A helical surface crowded with glutamates and arginines poses a chemical problem: a binder must give partners to the charges it covers while also fitting the small nonpolar patches between them. Here that surface belongs to a bacterial ABM domain-containing protein, and the binder is a nanobody. Every structure and binding outcome below comes from computation, with nothing measured in the laboratory.

Target: MFTVLATLKLQPGKEEEAEAVLQELAARVEAEEPGTLAYIFHRVQNEPTRIVVFEVYRDEGAFDAHRRGVLREFLGRLGPLLDSGSTKIEVLERIAGFQRS

Starting nanobody: EVQLVESGGGLVQAGGSLRLSCAASGFISNKRSMTWYRQAPGKEREWVAAIYNSGATQYADSVKGRFTISRDNSKNTVYLQMNSLKPEDTAVYYCNVLELLSGGRGKTYWGQGTQVTVSS

Backbone model:
């Protein structure tokens, strides 16, 4: 498994438009990327411009395929809606825990 | 099951106009976003225009001022009015619909595409 935590900052005043694009992106990833096991966008409570994304890929190759596939298709739509200088990507190693189904 | 059918494509001279339609058959929620994409031979698919559940619209820079996306919720149909067409607009045009579901989920549907050819 290859786990990623991404932090995005939305342009102020663009939150509703950005959320609509992110909803479409998530649905496209679910439909088209069997190697993406989790792809979940969260708005931080009381911080309407701050989005945190939890991502799980089968392996690093699946992450690379996501970046060059569906995500690449959305970059032009997302650019005007994000503060791209604030984007942070962290690769995570699981040390403990579970996910109840 | 929901199916999307695009129509309105064809051959048109540069400077002309076409109106594309994308109609949904079957039931689809009115909580949805609709996006037109296009793909020319040998090129990557690109987005063209979107109309979001809120009614807000977004356009690619290459079509701003020439293309207009609209919808008729009573007919489950989205339209793309294409004016001042250029040979560079030649492509297969695809409709994509995102249906918003409970729990933060969404489901997408694709049409089969309609050919637009703009002659110089």
């Amino acid at each position: 498994m290859f786990t990623v935590l991404a932090t995005l900052k939305l342009q102020p005043g663009k939150e509703e438009e950005a959320e609509a694009v992110l909803q479409e992106l998530a649905a496209r990833v679910e439909a088209e990327e069997p190697g993406t096991l989790a792809y979940i966008f969260h708005r931080v409570q009381n911080e309407p411009t701050r989005i945190v994304v939890f991502e799980v890929y089968r392996d690093e190759g699946a992450f690379d395929a996501h970046r060059r596939g569906v995500l690449r298709e959305f970059l032009g739509r997302l650019g005007p809606l994000l503060d791209s200088g604030s984007t942070k990507i962290e690769v995570l190693e699981r040390i403990a825990g579970f996910q109840r189904s | 099951e929901v199916q999307l059918v695009e129509s309105g494509g064809g051959l048109v001279q540069a400077g002309g106009s076409l109106r594309l339609s994308c109609a949904a058959s079957g039931f689809i929620s009115n909580k949805r976003s609709m996006t037109w994409y296009r793909q020319a031979p040998g090129k990557e698919r690109e987005w063209v225009a979107a109309i979001y559940n809120s009614g807000a619209t977004q356009y690619a820079d290459s079509v701003k001022g020439r293309f207009t996306i609209s919808r008729d919720n009573s007919k489950n149909t989205v339209y793309l009015q294409m004016n001042s067409l250029k040979p560079e607009d030649t492509a297969v045009y695809y409709c994509n619909v995102l249906e918003l579901l409970s729990g933060g989920r969404g489901k997408t549907y694709w049409g089969q595409g309609t050919q637009v050819t703009v002659s110089s």

Numbering runs sequentially along each chain, without an antibody scheme. Swaps are always in the nanobody, and each round is compared with the template, the best design so far.

## Round 1: L100 and G106

In CDR3, L100 rests on target Q23, and G106 grazes target A27 and E30. What does L100D/G106L do?

Prediction: Binding is greatly reduced, and no reliable pose emerges. Aspartate may suit this glutamate-rich helix poorly, or leucine may crowd the loop.

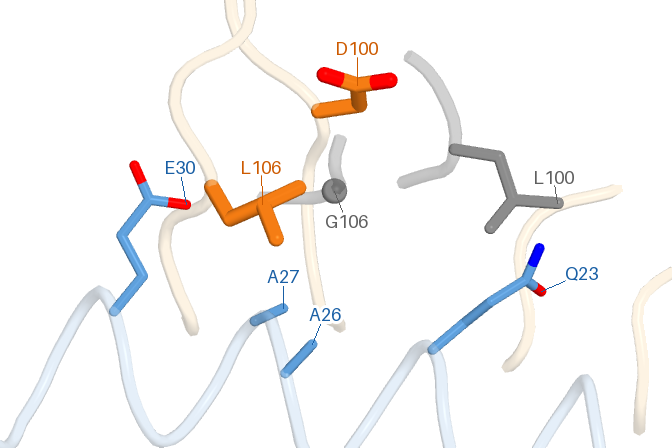
L100D/G106L laid onto the template's pose near Q23, A27 and E30, with old side chains gray, new ones orange and target residues blue. The close-ups each come from a single predicted structure, whose polar contacts are dashed; the description keeps to bonds found in a majority of the models.

## Round 2: Q58

Q58 in CDR2 hydrogen-bonds to the backbone of target R77. How does Q58W fare?

Prediction: The swap is very harmful. Tryptophan packs against target E17 and hydrogen-bonds to it, which apparently cannot replace the backbone bond.

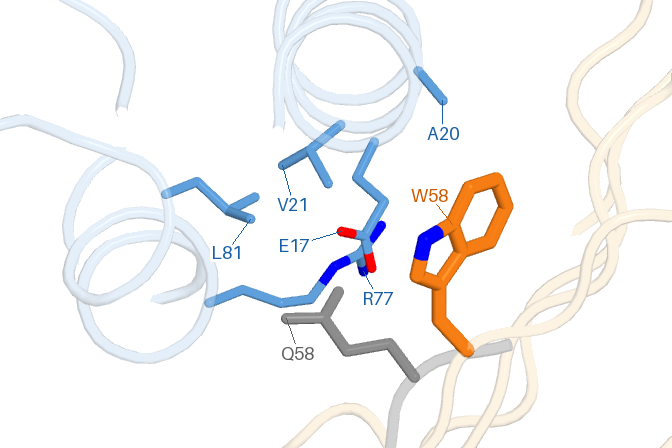
Q58W with target E17, V21 and R77.

## Round 3: Y52 and Q58

Y52 in CDR2 covers target A20 and V21 and, like Q58, hydrogen-bonds to target R77. What follows from Y52N/Q58G?

Prediction: Binding falls sharply. The pose shifts, N52 only brushes target E24, and G58 has no lasting contact. Losing nonpolar cover and the bonds to R77 together is the likely cause.

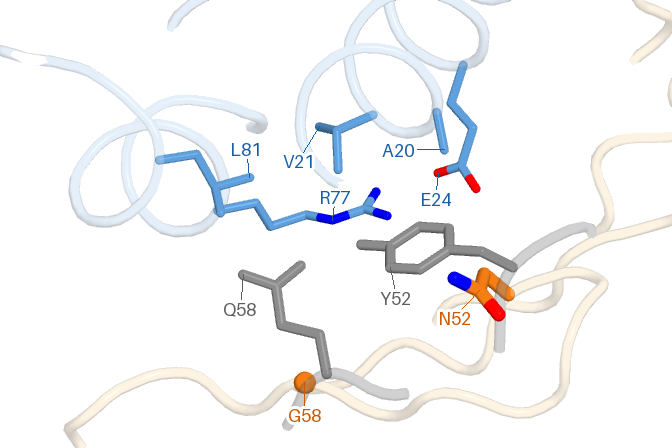
Y52N/Q58G with target V21, E24 and R77.

## Round 4: T108

T108 in CDR3 lies against target A27 and R28. Does T108V matter?

Prediction: It is harmless, leaving binding about unchanged. Similarly shaped valine keeps the same packing, so the hydroxyl seems dispensable. Framework W110 loses its hydrogen bond to target E32 at no evident cost. The template keeps threonine.

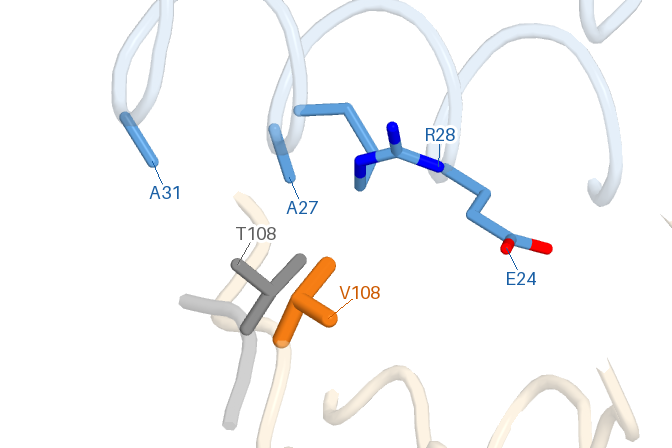
T108V with target A27 and R28.

## Round 5: L98 and G106

L98 in CDR3 packs against target Q23 and E24, while G106 skims target A27 and E30. What about L98D/G106Y?

Prediction: Binding is much reduced, with no dependable pose. Aspartate would put negative charge beside E24, though the bulky tyrosine could also be responsible.

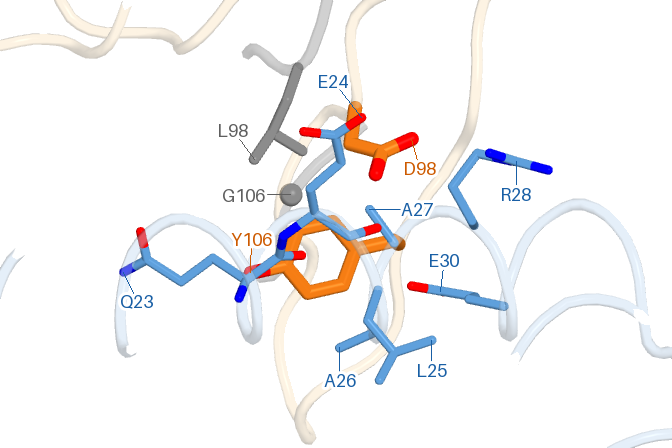
L98D/G106Y laid onto the template's pose near target Q23, E24 and A27.

## Round 6: A50 and R105

A50 in CDR2 lightly touches target R77, and R105 in CDR3 forms a salt bridge with target E30. How does A50Q/R105M do?

Prediction: The pair is very harmful, and the complex has no trustworthy arrangement. Methionine cannot form the salt bridge, and glutamine may lack room.

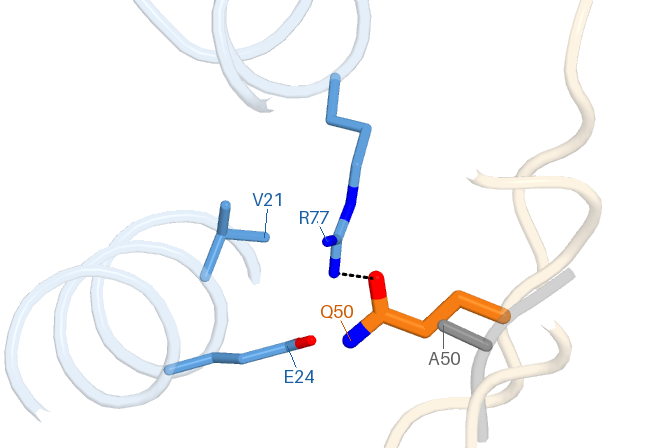
A50Q with target V21, E24 and R77.

## Round 7: Y52 and L98

Y52 meets target A20, V21 and R77, and L98 meets target Q23 and E24. What comes of Y52T/L98R?

Prediction: Binding drops steeply, leaving the pose uncertain. Threonine may be too short to cover V21, and arginine may fit badly despite the nearby acid.

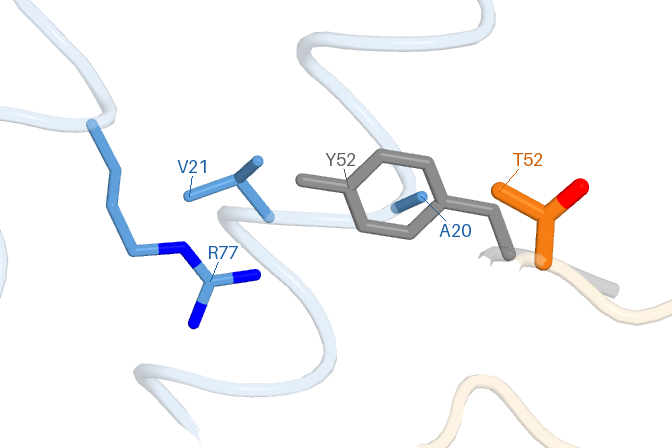
Y52T laid onto the template's pose near target A20, V21 and R77.

## Round 8: A50 and L100

A50 sits at the edge of target R77, and L100 leans on target Q23. What is the effect of A50D/L100N?

Prediction: Binding is greatly reduced, without a credible pose. Both swaps put short polar groups in place of hydrocarbon, which may be costly to shield from water.

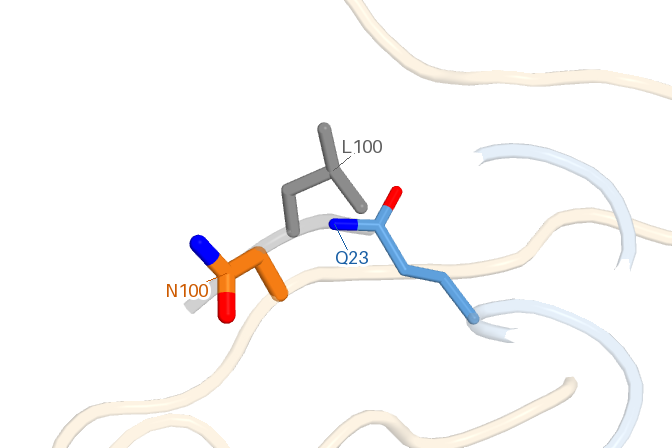
L100N laid onto the template's pose beside target Q23.

## Round 9: K107

K107 in CDR3 makes only glancing contact with target A27. What does K107Y change?

Prediction: It is harmful, though less so than the earlier setbacks. Tyrosine finds no stable contact, and the interface offers no clear explanation.

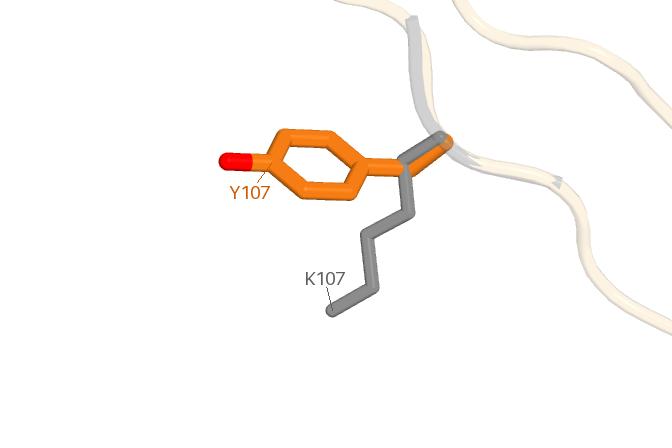
K107Y, with no target residue near enough to draw.

## Round 10: Q58

Glutamine 58 hydrogen-bonds to the target's R77 backbone. How does Q58E compare?

Prediction: Binding is much reduced. Glutamate merely grazes target R77, P80 and L81. It has glutamine's shape but cannot donate a hydrogen bond, which probably matters here.

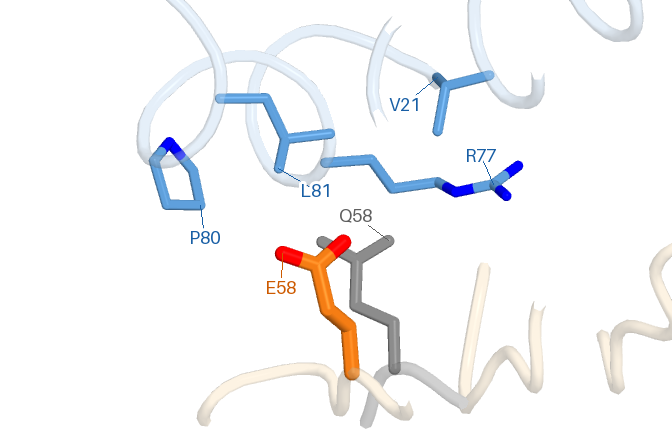
Q58E with target R77, P80 and L81.

## Round 11: Y52 and R105

Y52 contacts target A20, V21 and R77, while R105 pairs with target E30. Where does Y52G/R105G lead?

Prediction: It is very harmful, and no convincing pose remains. The glycines remove both packing and a salt bridge, and may loosen their loops.

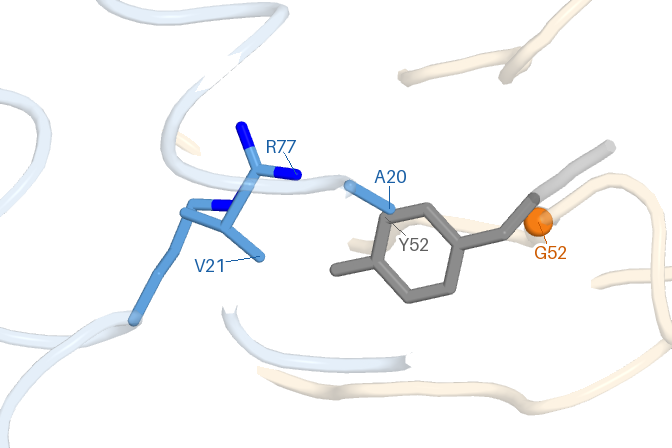
Y52G with target A20, V21 and R77.

## Round 12: A50 and G106

A50 just reaches target R77, as G106 does target A27 and E30. What happens with A50D/G106E?

Prediction: Binding falls a long way, and the pose is unresolved. Added acids may be repelled by the target's glutamates, or may simply not fit.

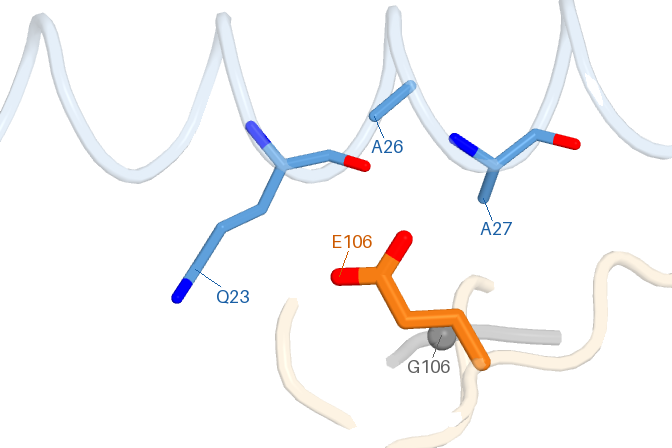
G106E laid onto the template's pose near target Q23, A26 and A27.

## Round 13: L98 and G106

L98 lies on target Q23 and E24, with G106 close to target A27. How does L98Y/G106Y turn out?

Prediction: The pair is very harmful. Y98 keeps the packing and hydrogen-bonds to Q23, and Y106 packs on Q23 and A27. However, T108 leaves target R28 and W110 loses its bond to target E32, suggesting that the rings displace the loop.

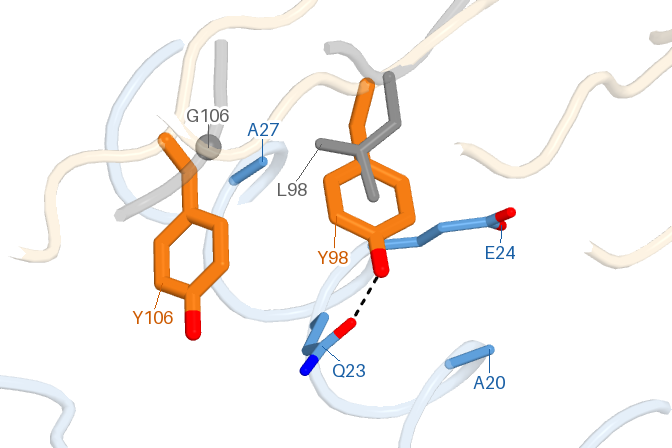
L98Y/G106Y with target Q23, E24 and A27.

## Round 14: R105

R105 carries the salt bridge to target E30. What does R105D do alone?

Prediction: Binding is greatly reduced, with no reliable pose. Attraction presumably turns into repulsion, the most direct evidence that this charge pair matters.

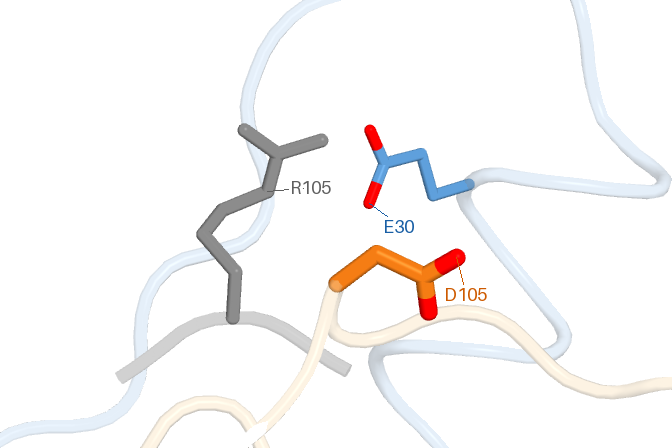
R105D laid onto the template's pose beside target E30.

## Round 15: L100 and T108

L100 touches target Q23, and T108 touches target A27 and R28. What results from L100F/T108A?

Prediction: Binding is much reduced. F100 packs against target A20 as well as Q23, but A108 loses touch with the target. Since valine is tolerated at 108, alanine may be too small, though phenylalanine could share the blame.

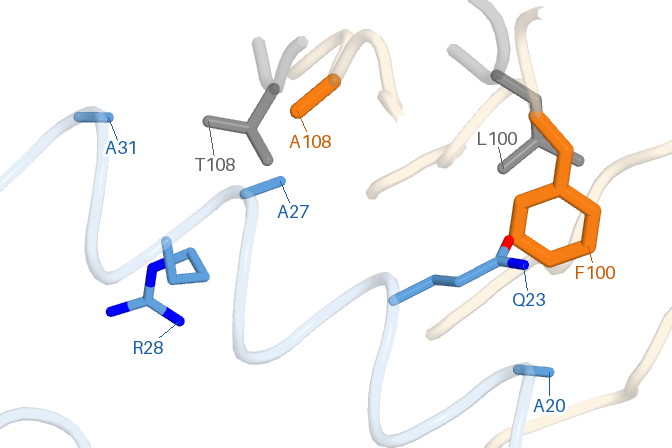
L100F/T108A with target A20, Q23, A27 and R28.

## Round 16: K31 and A56

Neither K31 in CDR1 nor A56 in CDR2 has a steady target contact. What does K31R/A56F bring?

Prediction: It is helpful and becomes the template. R31 still makes no lasting contact, while F56 packs against target E17 and L81, and framework Y37 gains a hydrogen bond to target E73. Added nonpolar cover is a plausible reason, although neither swap is tested alone.

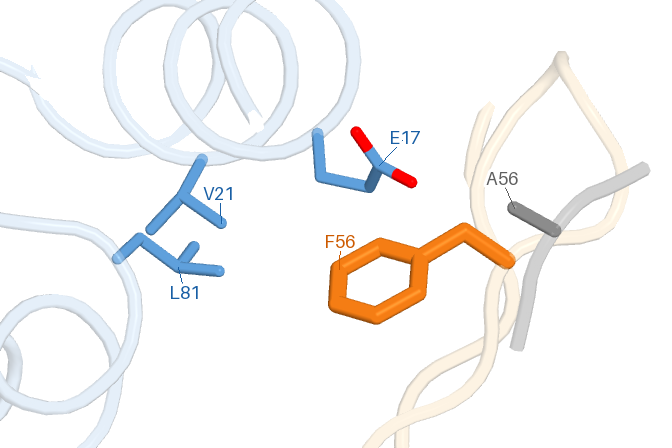
A56F with target E17, V21 and L81.

## Round 17: L98 and L100

L98 packs against target Q23 and E24, and L100 against Q23. How does L98F/L100K fare?

Prediction: Binding is improved, and both swaps are carried forward. F98 extends the packing to target A27, while K100 stays on Q23. Framework E44 and R45 gain contacts with target R72, and W47 with target G76, although Y52 leaves target A20. The ring may fit better, and lysine may suit the acidic surroundings, but their shares cannot be separated.

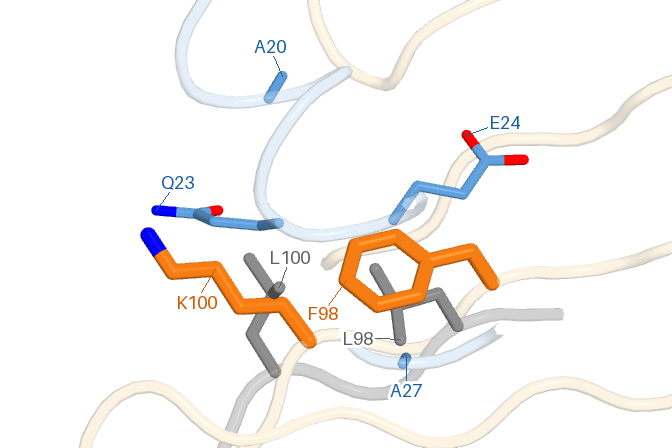
L98F/L100K with target Q23, E24 and A27.

## Round 18: Y52

Y52 now rests on target V21 and hydrogen-bonds to target R77. What is the effect of Y52L?

Prediction: The swap is helpful and joins the template. Leucine packs against target E17 and V21. R77 loses its bonds to Y52 and Y37 but gains bonds to the nanobody's T35 and Q58. Leucine seems to preserve nonpolar cover while letting R77 settle among other partners.

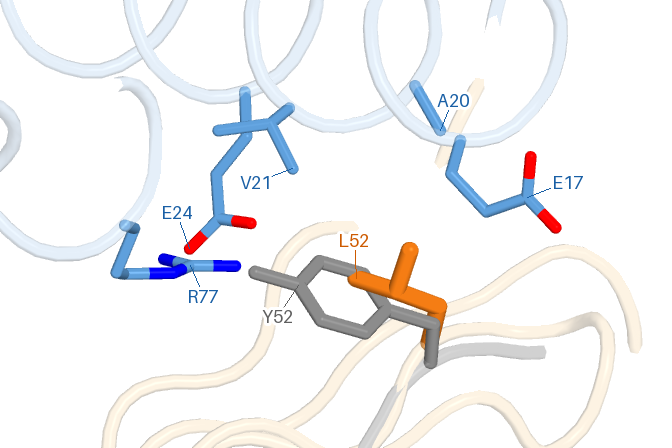
Y52L with target E17, V21 and R77.

## Round 19: F98 and R105

F98 spans target Q23, E24 and A27, and R105 pairs with target E30. What follows from F98I/R105T?

Prediction: Binding is greatly reduced. I98 trades Q23 for target R28, and T105 packs against the helix with a hydrogen bond to E30 in place of the salt bridge. Elsewhere, L52 leaves target E17 and F56 leaves target L81. Either the lost charge or the altered packing could be responsible.

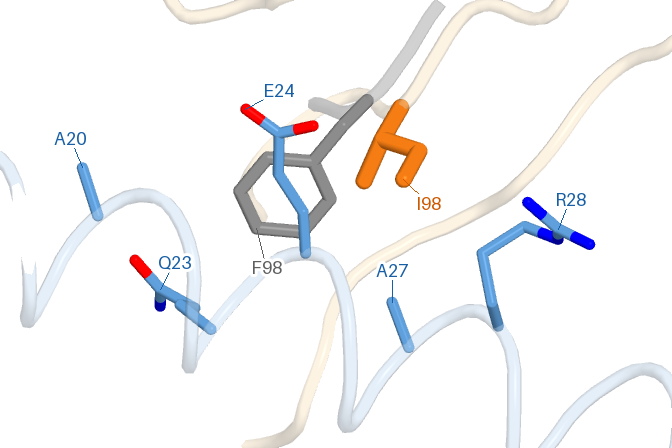
F98I with target Q23, E24, A27 and R28.

## What this target wants

The best design is the round 18 template, carrying K31R/Y52L/A56F/L98F/L100K. Its predicted binding is greatly improved over the start, and its interface is modelled with confidence.

Final nanobody: EVQLVESGGGLVQAGGSLRLSCAASGFISNRRSMTWYRQAPGKEREWVAAILNSGFTQYADSVKGRFTISRDNSKNTVYLQMNSLKPEDTAVYYCNVFEKLSGGRGKTYWGQGTQVTVSS

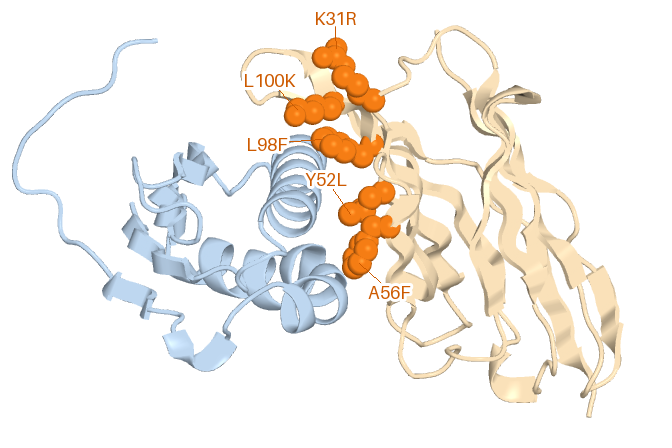
The final complex, with the target pale blue, the nanobody pale orange and the changed side chains as orange spheres.

The predictions favor nonpolar cover combined with well-placed polar partners. In CDR2, that means leucine at 52 and phenylalanine at 56 over target E17, V21 and L81, with glutamine at 58 bonding to R77. In CDR3, they favor phenylalanine at 98 across target Q23, E24 and A27, lysine at 100 on Q23, arginine at 105 opposite E30, and threonine or valine at 108 against A27 and R28.

The remaining support comes from positions that are never varied. T35 bonds to target E24 and R77, Y37 and W110 meet target R28, E44 and R45 pair with target R72 and E73, and W47 lies on target G76 and R77.

The predictions argue against acids at 58 or 105, tryptophan at 58 and tyrosine at 107. With less certainty, because these swaps come only in pairs, they also disfavor enlarging A50 or G106, very small residues at 52 or 108, and short polar side chains at 98 or 100.